Target, a DUF222 domain-containing protein from Mycobacterium: MEQLLKRVEKGSQVRGSDDDRVLEELKLHRDATPEGDLRSALAWLCNAQSRITSSPTTAHSREVLLAAYEVKRILATAGGTRR

Starting antibody Fv, with each chain numbered sequentially: VH: EVQLVESGGGLVQPGGSLRLSCAASGFTFNDYFIHWVRQAPGKGLEWVASINPEKGSTYYADSVKGRFTISADTSKNTAYLQMNSLRAEDTAVYYCARDQNFSLDYWGQGTLVTVSS VL: DIQMTQSPSSLSASVGDRVTITCRASQRVYEVDGVAWYQQKPGKAPKLLIYSDTNLQSGVPSRFSGSRSGTDFTLTISSLQPEDFATYYCQQDSPPTLFTFGQGTKVEIK

The predicted pose of the binder on its target:
Amino acid sequence: MEQLLKRVEKGSQVRGSDDDRVLEELKLHRDATPEGDLRSALAWLCNAQSRITSSPTTAHSREVLLAAYEVKRILATAGGTRR
Amino acid sequence: EVQLVESGGGLVQPGGSLRLSCAASGFTFNDYFIHWVRQAPGKGLEWVASINPEKGSTYYADSVKGRFTISADTSKNTAYLQMNSLRAEDTAVYYCARDQNFSLDYWGQGTLVTVSS
Amino acid sequence: DIQMTQSPSSLSASVGDRVTITCRASQRVYEVDGVAWYQQKPGKAPKLLIYSDTNLQSGVPSRFSGSRSGTDFTLTISSLQPEDFATYYCQQDSPPTLFTFGQGTKVEIK
């Protein structure tokens, strides 16, 4: 997940050569995550990432970074004994 | 040419309301977040609120949550800031700005809001 | 919340001086995040100088430059000109909100 989030951030700021593959990996993580805050944040990130691949706008890029930060925030608060 | 023009500022009593407008031209409005940033007299810059016009998603500073509402009319290329329950500490010049590369590349001239009894 | 601490709060300098302003973020936000720098003159809106730490905005003189070292971000004016006397602000994304600005640095004529 950590390396995947780094690729998301890079793609949103440098026009993404990897965007479709990143999206498929994010969907796998979302689908494997139990219902809860982390799954909801991953769903948001998947939706935002899909919009970049179809139409790379500055607004779409900002939405991706906001969603990626929320995923990172949730992982950091859960990082003691769970992911 | 990219332009942002604020309007709607003025003098209002504490507890009052004002609606600010930010008329945009010269760019594809839906492609950019629009932000409101304020500056109290003699003070620094403070982010207030933001909108993604395409999705309608909105974001607020803690100091204005529940009192201010940002909105956009994409058919008019215009963002709005509805300010309710105004306080003396809301006195400021209010700027709207366009988000490019995660920074504010174009700003309006600002509109002054004075909250005073 | 991410805090941006700008230093100095004011400085006096002469035309031709090299001026350095520093902004420190309280923590790293994104792996590839960037700081923006703005110039503001009295009665005017801020003007973007630098975006993404080091990139010069179109129309901005090359005497302005930006750099980053960890959570320290620097704006440098290589040779101060009369039109550069102004207040300067740094800015960074501050999730879960959007922006945080530094408190500003006033550059005054000596």

The site was largely helical, running from target Thr57 to Lys72 and taking in Arg51 and a patch around Glu9 and Gln13. It mixed charged residues, including Arg62 and Glu63, with the hydrophobic Leu65, Leu66 and Tyr69. All structures and binding outcomes were estimated by computation, and none was measured.

## Step 1: heavy-chain D99N and light-chain P95S

Heavy-chain Asp99 formed a salt bridge with target Arg62, and light-chain Pro95 lay against Tyr69. Under the double replacement, interaction with the target was predicted to be strongly disfavoured. No reliable pose emerged. Loss of either the charge or the proline ring could have been responsible.

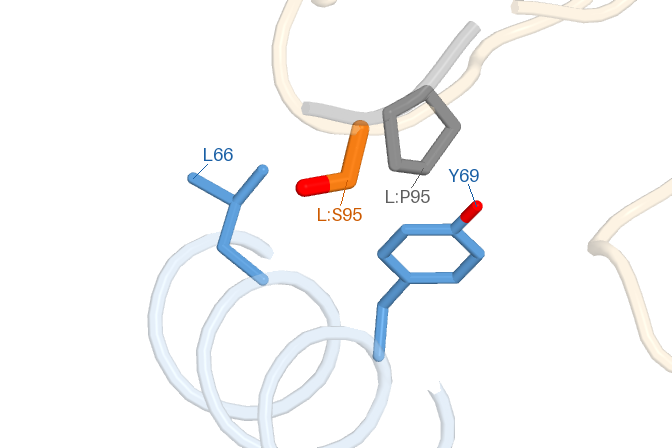
Light-chain P95S overlaid on the earlier pose near target Leu66 and Tyr69, with the old side chain gray, the new one orange and target residues blue. Here and below, any dashes link polar atoms that lie close in one sampled model; the text goes by what most predictions agree on, which may be fewer bonds.

## Step 2: light-chain V29L

Val29, in CDR-L1, touched target Tyr69 and made a backbone hydrogen bond to Lys72. In the presence of V29L, predicted binding appeared essentially unaffected. Leucine kept both contacts, its extra carbon apparently adding little, and valine was retained.

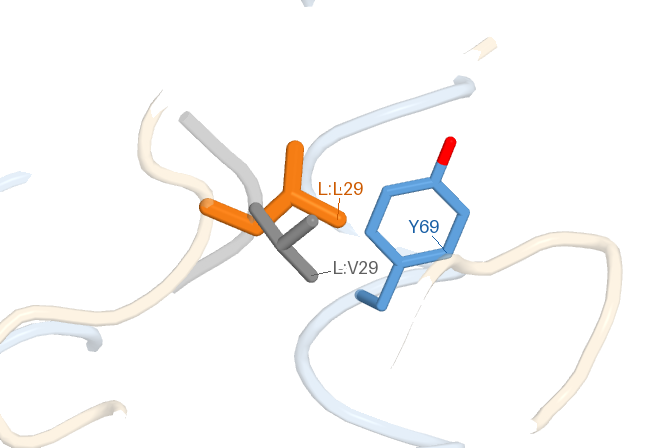
Light-chain V29L beside target Tyr69.

## Step 3: heavy-chain D99Q

This replacement neutralized Asp99, the CDR-H3 partner of target Arg62. Carrying D99Q, the binder formed a far weaker predicted interaction than the running best. The variant could not be placed with confidence. Glutamine can hydrogen-bond but cannot form a salt bridge, which suggested that the charge mattered.

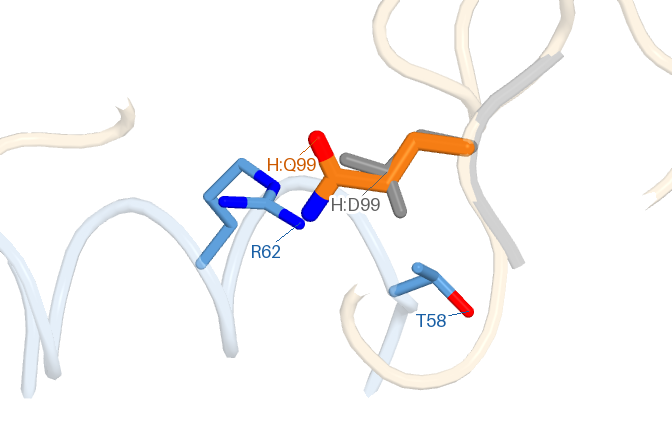
Heavy-chain D99Q overlaid on the earlier pose near target Thr58 and Arg62.

## Step 4: light-chain D33N

Asp33, in CDR-L1, only grazed target Gln13. Under D33N, interaction was predicted to be favoured, and the variant became the running best. Asn33 merely brushed Leu65, while heavy-chain Asp31 lost its contacts with Thr57 and Ala59 and heavy-chain Asp99 packed less against Arg62. These changes did not explain the gain.

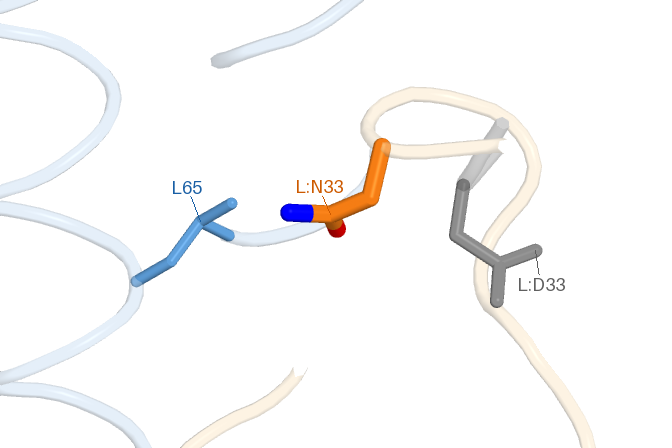
Light-chain D33N near target Leu65, with the old binder overlaid on the new pose.

## Step 5: light-chain V32Y

Val32, in the same loop, rested against target Gln13. With V32Y present, modelled binding appeared about the same. Tyrosine also reached Glu9 and Leu65 and made a backbone hydrogen bond to Gln13, but the added contacts brought no clear benefit, and valine stayed.

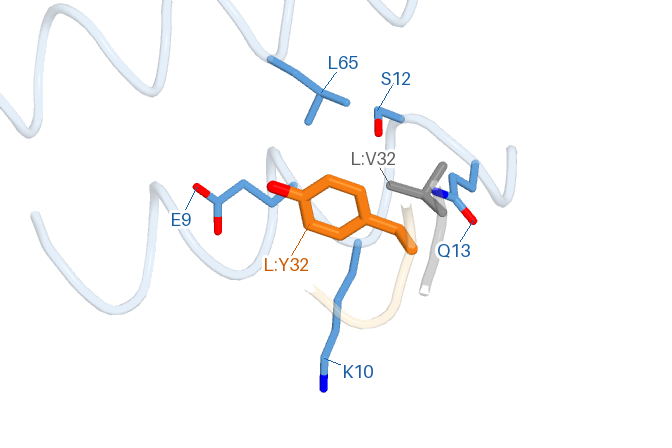
Light-chain V32Y with target Glu9, Gln13 and Leu65.

## Step 6: heavy-chain F102Y

Phe102, in CDR-H3, packed against target Ser61, Arg62 and Leu65. Carrying F102Y, the binder formed a weaker predicted interaction than the running best. Tyrosine kept Arg62 and Leu65 but lost Ser61, perhaps because the added hydroxyl shifted the ring.

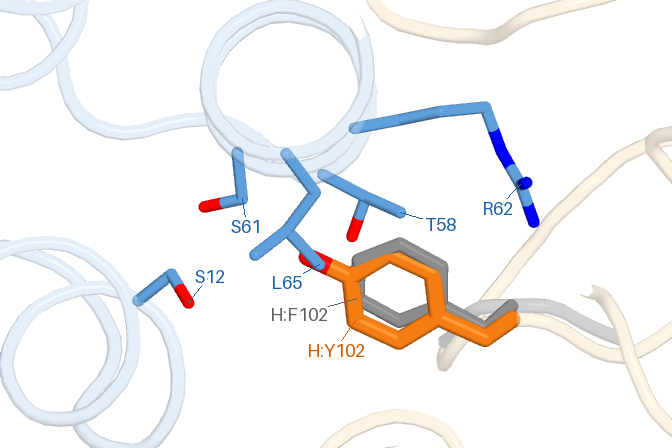
Heavy-chain F102Y with target Ser61, Arg62 and Leu65.

## Step 7: heavy-chain Y32H and K55L

Tyr32, in CDR-H1, had no consistent target contact, while Lys55, in CDR-H2, formed a salt bridge with target Glu63. Under the pair, interaction was predicted to be favoured, and both replacements were carried forward.

His32 touched Thr58, and Leu55 packed against Arg51 and Glu63. Heavy-chain Asp31 and Asp99 recovered the contacts lost in step 4, while heavy-chain Phe33, Ser57 and Tyr59 let go of Glu63. Removing a positive charge near Arg51 may have helped, but neither replacement was tested alone.

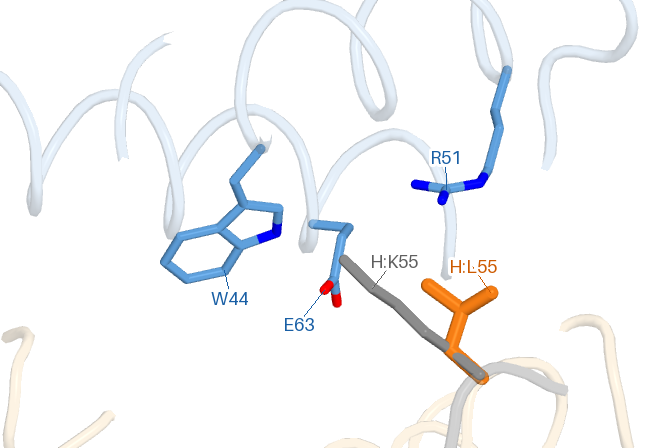
Heavy-chain K55L with target Trp44, Arg51 and Glu63.

## Step 8: heavy-chain F33W

Phe33, in CDR-H1, sat against target Ala59, Arg62 and Leu66. In the presence of F33W, predicted binding appeared greatly diminished. Tryptophan kept those contacts, reached Glu63 and hydrogen-bonded to the Ala59 backbone, but light-chain Tyr30 lost its hold on Leu65. The larger ring may have disturbed the fit elsewhere.

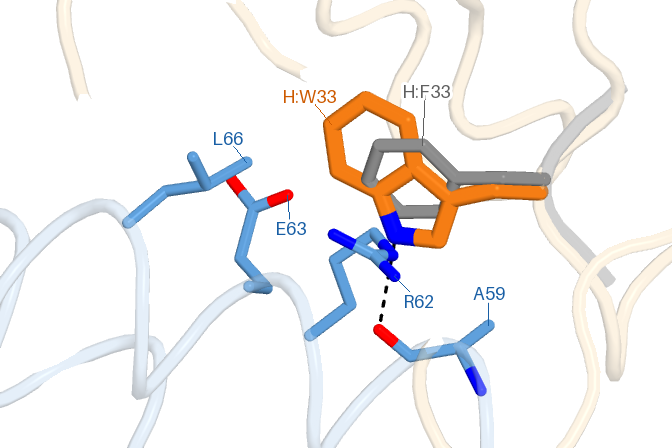
Heavy-chain F33W with target Ala59, Arg62, Glu63 and Leu66.

## Step 9: heavy-chain F102E

Phe102 still touched target Ser61, Arg62 and Leu65. Carrying F102E, the binder formed a predicted interaction that roughly matched the running best, and the replacement was not kept. Glutamate lost Ser61, and light-chain Tyr30 lost Leu65. An acid near Arg62 may have offered some compensation, although no salt bridge appeared.

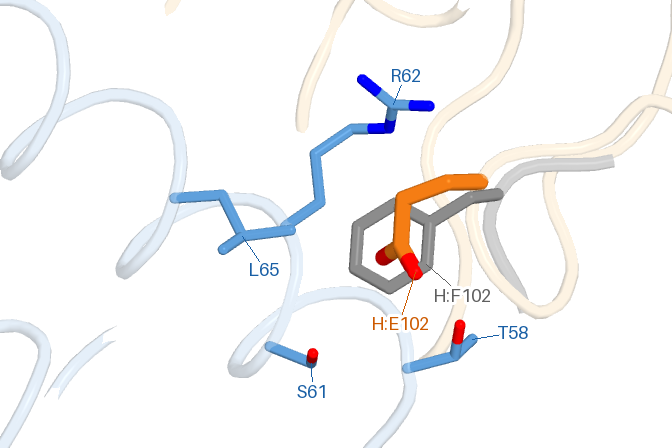
Heavy-chain F102E with target Ser61, Arg62 and Leu65.

## Step 10: light-chain D93E

Asp93, in CDR-L3, made another salt bridge with target Arg62. Under D93E, interaction was predicted to be disfavoured. The bridge survived, and heavy-chain Ser57 and Tyr59 regained hydrogen bonds to Glu63, so the contacts did not account for the decline. The longer acid may have fitted less comfortably.

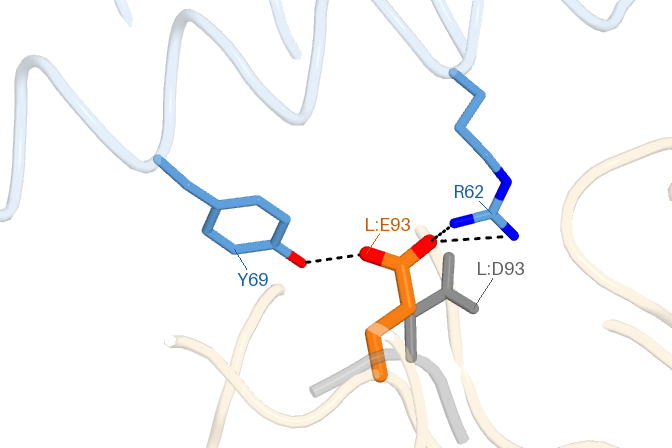
Light-chain D93E with target Arg62 and Tyr69.

## Step 11: heavy-chain D31P

Asp31, in CDR-H1, touched target Thr57 and shared a backbone-to-backbone hydrogen bond with Ala59. With D31P present, modelled binding appeared sharply diminished. Proline kept Thr57 but lost the bond, and other contacts went too, including that of neighbouring His32 with Thr58. Since step 4 had tolerated losing this bond, proline's rigid backbone probably disrupted the loop more widely.

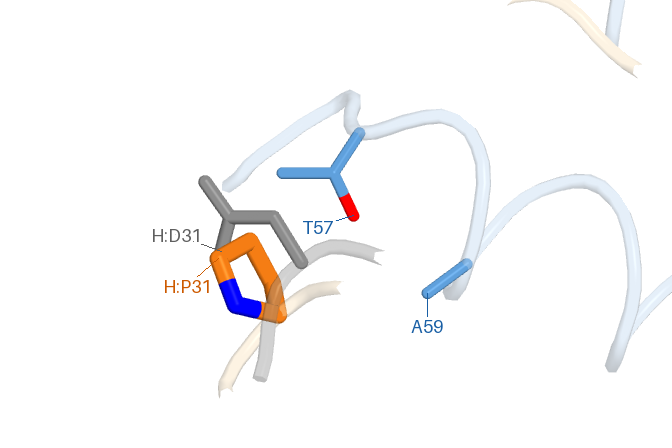
Heavy-chain D31P with target Thr57 and Ala59.

## Step 12: light-chain L98I

Leu98, in CDR-L3, packed against target Leu66. Carrying L98I, the binder formed a stronger predicted interaction and became the running best. Isoleucine touched the same residue, so any advantage probably lay in how its differently branched side chain fitted this hydrophobic spot.

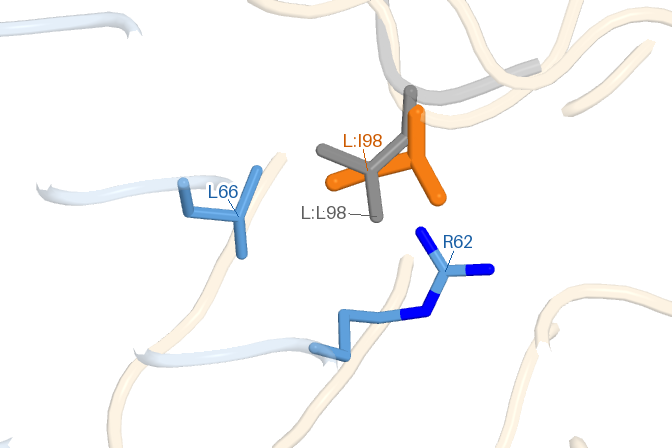
Light-chain L98I with target Arg62 and Leu66.

## Step 13: heavy-chain F33W and F102E

Phe33 contacted target Ala59, Arg62 and Leu66, while Phe102 now touched Gln13 as well as Ser61, Arg62 and Leu65. Under the combined replacements, interaction was predicted to be disfavoured. Trp33 again bonded to the Ala59 backbone, and Glu102 lost Gln13 and Ser61. Either change could have contributed.

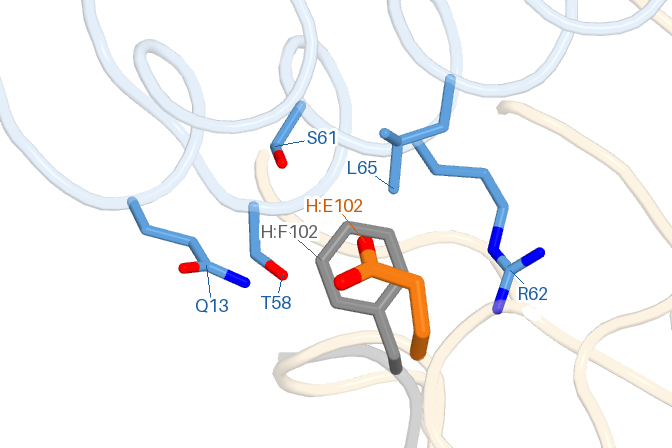
Heavy-chain F102E, made together with F33W, near target Gln13, Ser61, Arg62 and Leu65.

## Step 14: heavy-chain D99E

Asp99 packed against target Arg62 and formed a salt bridge with it. In the presence of D99E, predicted binding appeared largely unaffected, and aspartate was retained. Glutamate preserved both interactions, although light-chain Phe99 lost contact with Arg62. Set beside the similarly sized glutamine of step 3, this pointed to charge as the main requirement.

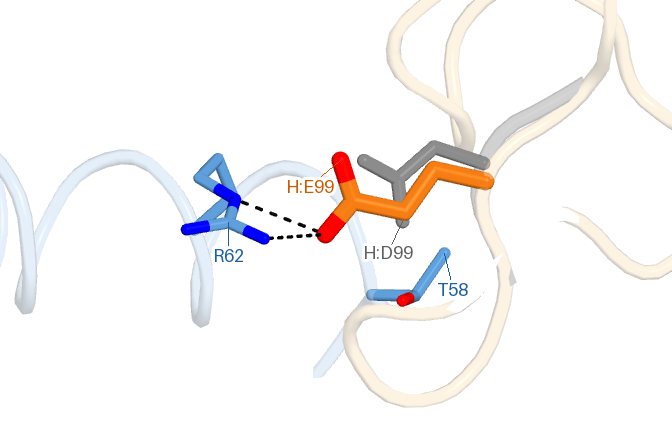
Heavy-chain D99E with target Thr58 and Arg62.

## Step 15: heavy-chain F33W

Phe33, against target Ala59, Arg62 and Leu66, was replaced alone in the design that now included light-chain Ile98. Carrying F33W, the binder formed a much weaker predicted interaction than the running best. The hydrogen bond to Ala59 returned, but heavy-chain His32, Asp99 and Phe102 lost packing against Thr58, Arg62 and Gln13, respectively. Excess bulk again seemed the likely cause.

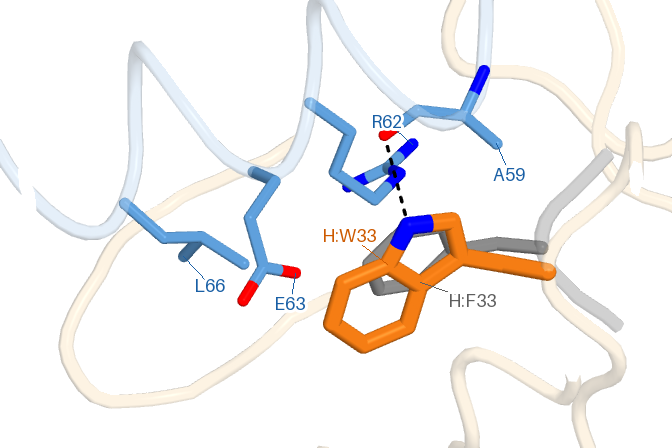
Heavy-chain F33W near target Ala59, Arg62, Glu63 and Leu66.

## Step 16: heavy-chain F102E

Phe102, spanning target Gln13, Ser61, Arg62 and Leu65, was likewise replaced alone. Under F102E, interaction was predicted to be disfavoured. Glutamate kept only Arg62 and Leu65, while light-chain Tyr30 lost Tyr69 and light-chain Val32 lost Glu9. The contrast with step 9 may have arisen because phenylalanine now had the Gln13 contact to lose as well.

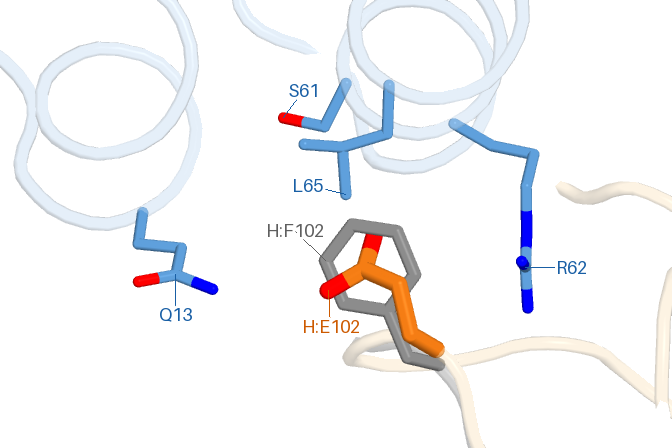
Heavy-chain F102E near target Gln13, Ser61, Arg62 and Leu65.

## Step 17: heavy-chain N101D

Asn101, in CDR-H3, made a backbone hydrogen bond to target Thr58. With N101D present, modelled binding appeared little changed, and asparagine stayed. Aspartate kept the bond, consistent with a contact that depended little on the side chain.

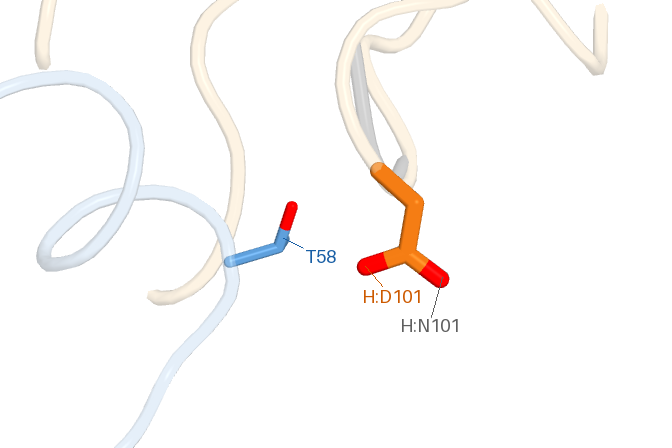
Heavy-chain N101D beside target Thr58.

## Step 18: heavy-chain F102L

This replacement put an aliphatic side chain in place of the ring that touched target Gln13, Ser61, Arg62 and Leu65. Carrying F102L, the binder formed a weaker predicted interaction than the running best. Leucine lost Gln13 and Ser61, suggesting that hydrophobicity could not substitute for the shape and reach of phenylalanine.

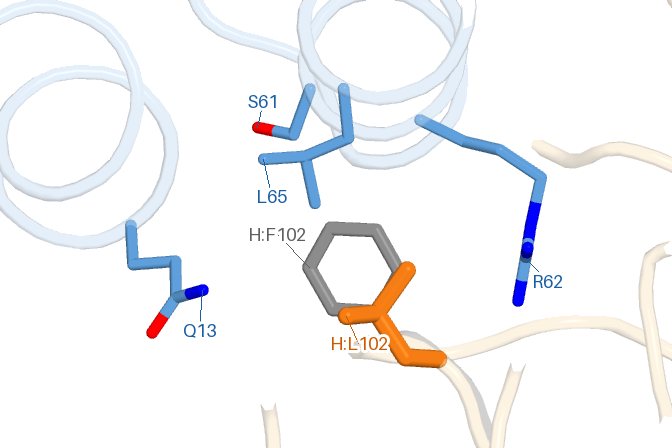
Heavy-chain F102L with target Gln13, Ser61, Arg62 and Leu65.

## Final design and target preferences

The best design overall came from step 12 and carried heavy-chain Y32H and K55L with light-chain D33N and L98I. It was predicted to bind far better than the starting antibody, with moderate confidence in the modelled interface.

Final sequence: VH: EVQLVESGGGLVQPGGSLRLSCAASGFTFNDHFIHWVRQAPGKGLEWVASINPELGSTYYADSVKGRFTISADTSKNTAYLQMNSLRAEDTAVYYCARDQNFSLDYWGQGTLVTVSS VL: DIQMTQSPSSLSASVGDRVTITCRASQRVYEVNGVAWYQQKPGKAPKLLIYSDTNLQSGVPSRFSGSRSGTDFTLTISSLQPEDFATYYCQQDSPPTIFTFGQGTKVEIK

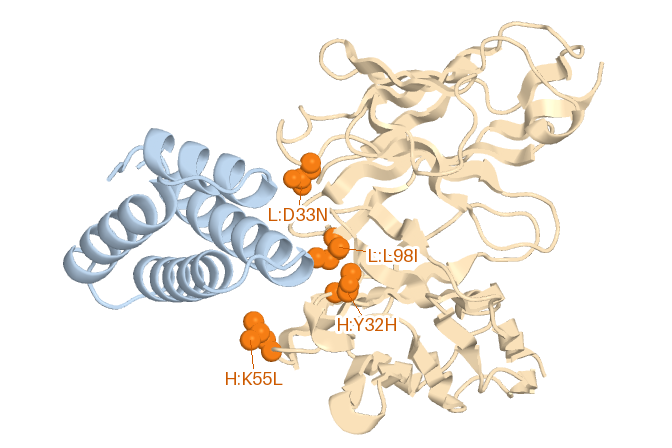
The whole final complex, with the target pale blue, the binder pale orange and side chains that differ from the start as orange spheres.

The predictions favoured an interface built around target Arg62, with an acid of either length at heavy-chain 99 and aspartate at light-chain 93. Phenylalanine was preferred at heavy-chain 33, against Ala59, Arg62 and Leu66, and at heavy-chain 102, against Gln13, Ser61, Arg62 and Leu65. Isoleucine at light-chain 98 suited Leu66. Heavy-chain His32 near Thr58 and Leu55 near Arg51 were favoured as a pair, and neutral light-chain Asn33 was favoured for unclear reasons. Light-chain 29 and 32 and heavy-chain 101 tolerated the replacements tried.

The predictions argued against neutralizing heavy-chain 99, placing proline at heavy-chain 31, lengthening the acid at light-chain 93, or exchanging either phenylalanine, above all for tryptophan at heavy-chain 33. Extra contacts were not enough where they came at the expense of the surrounding fit.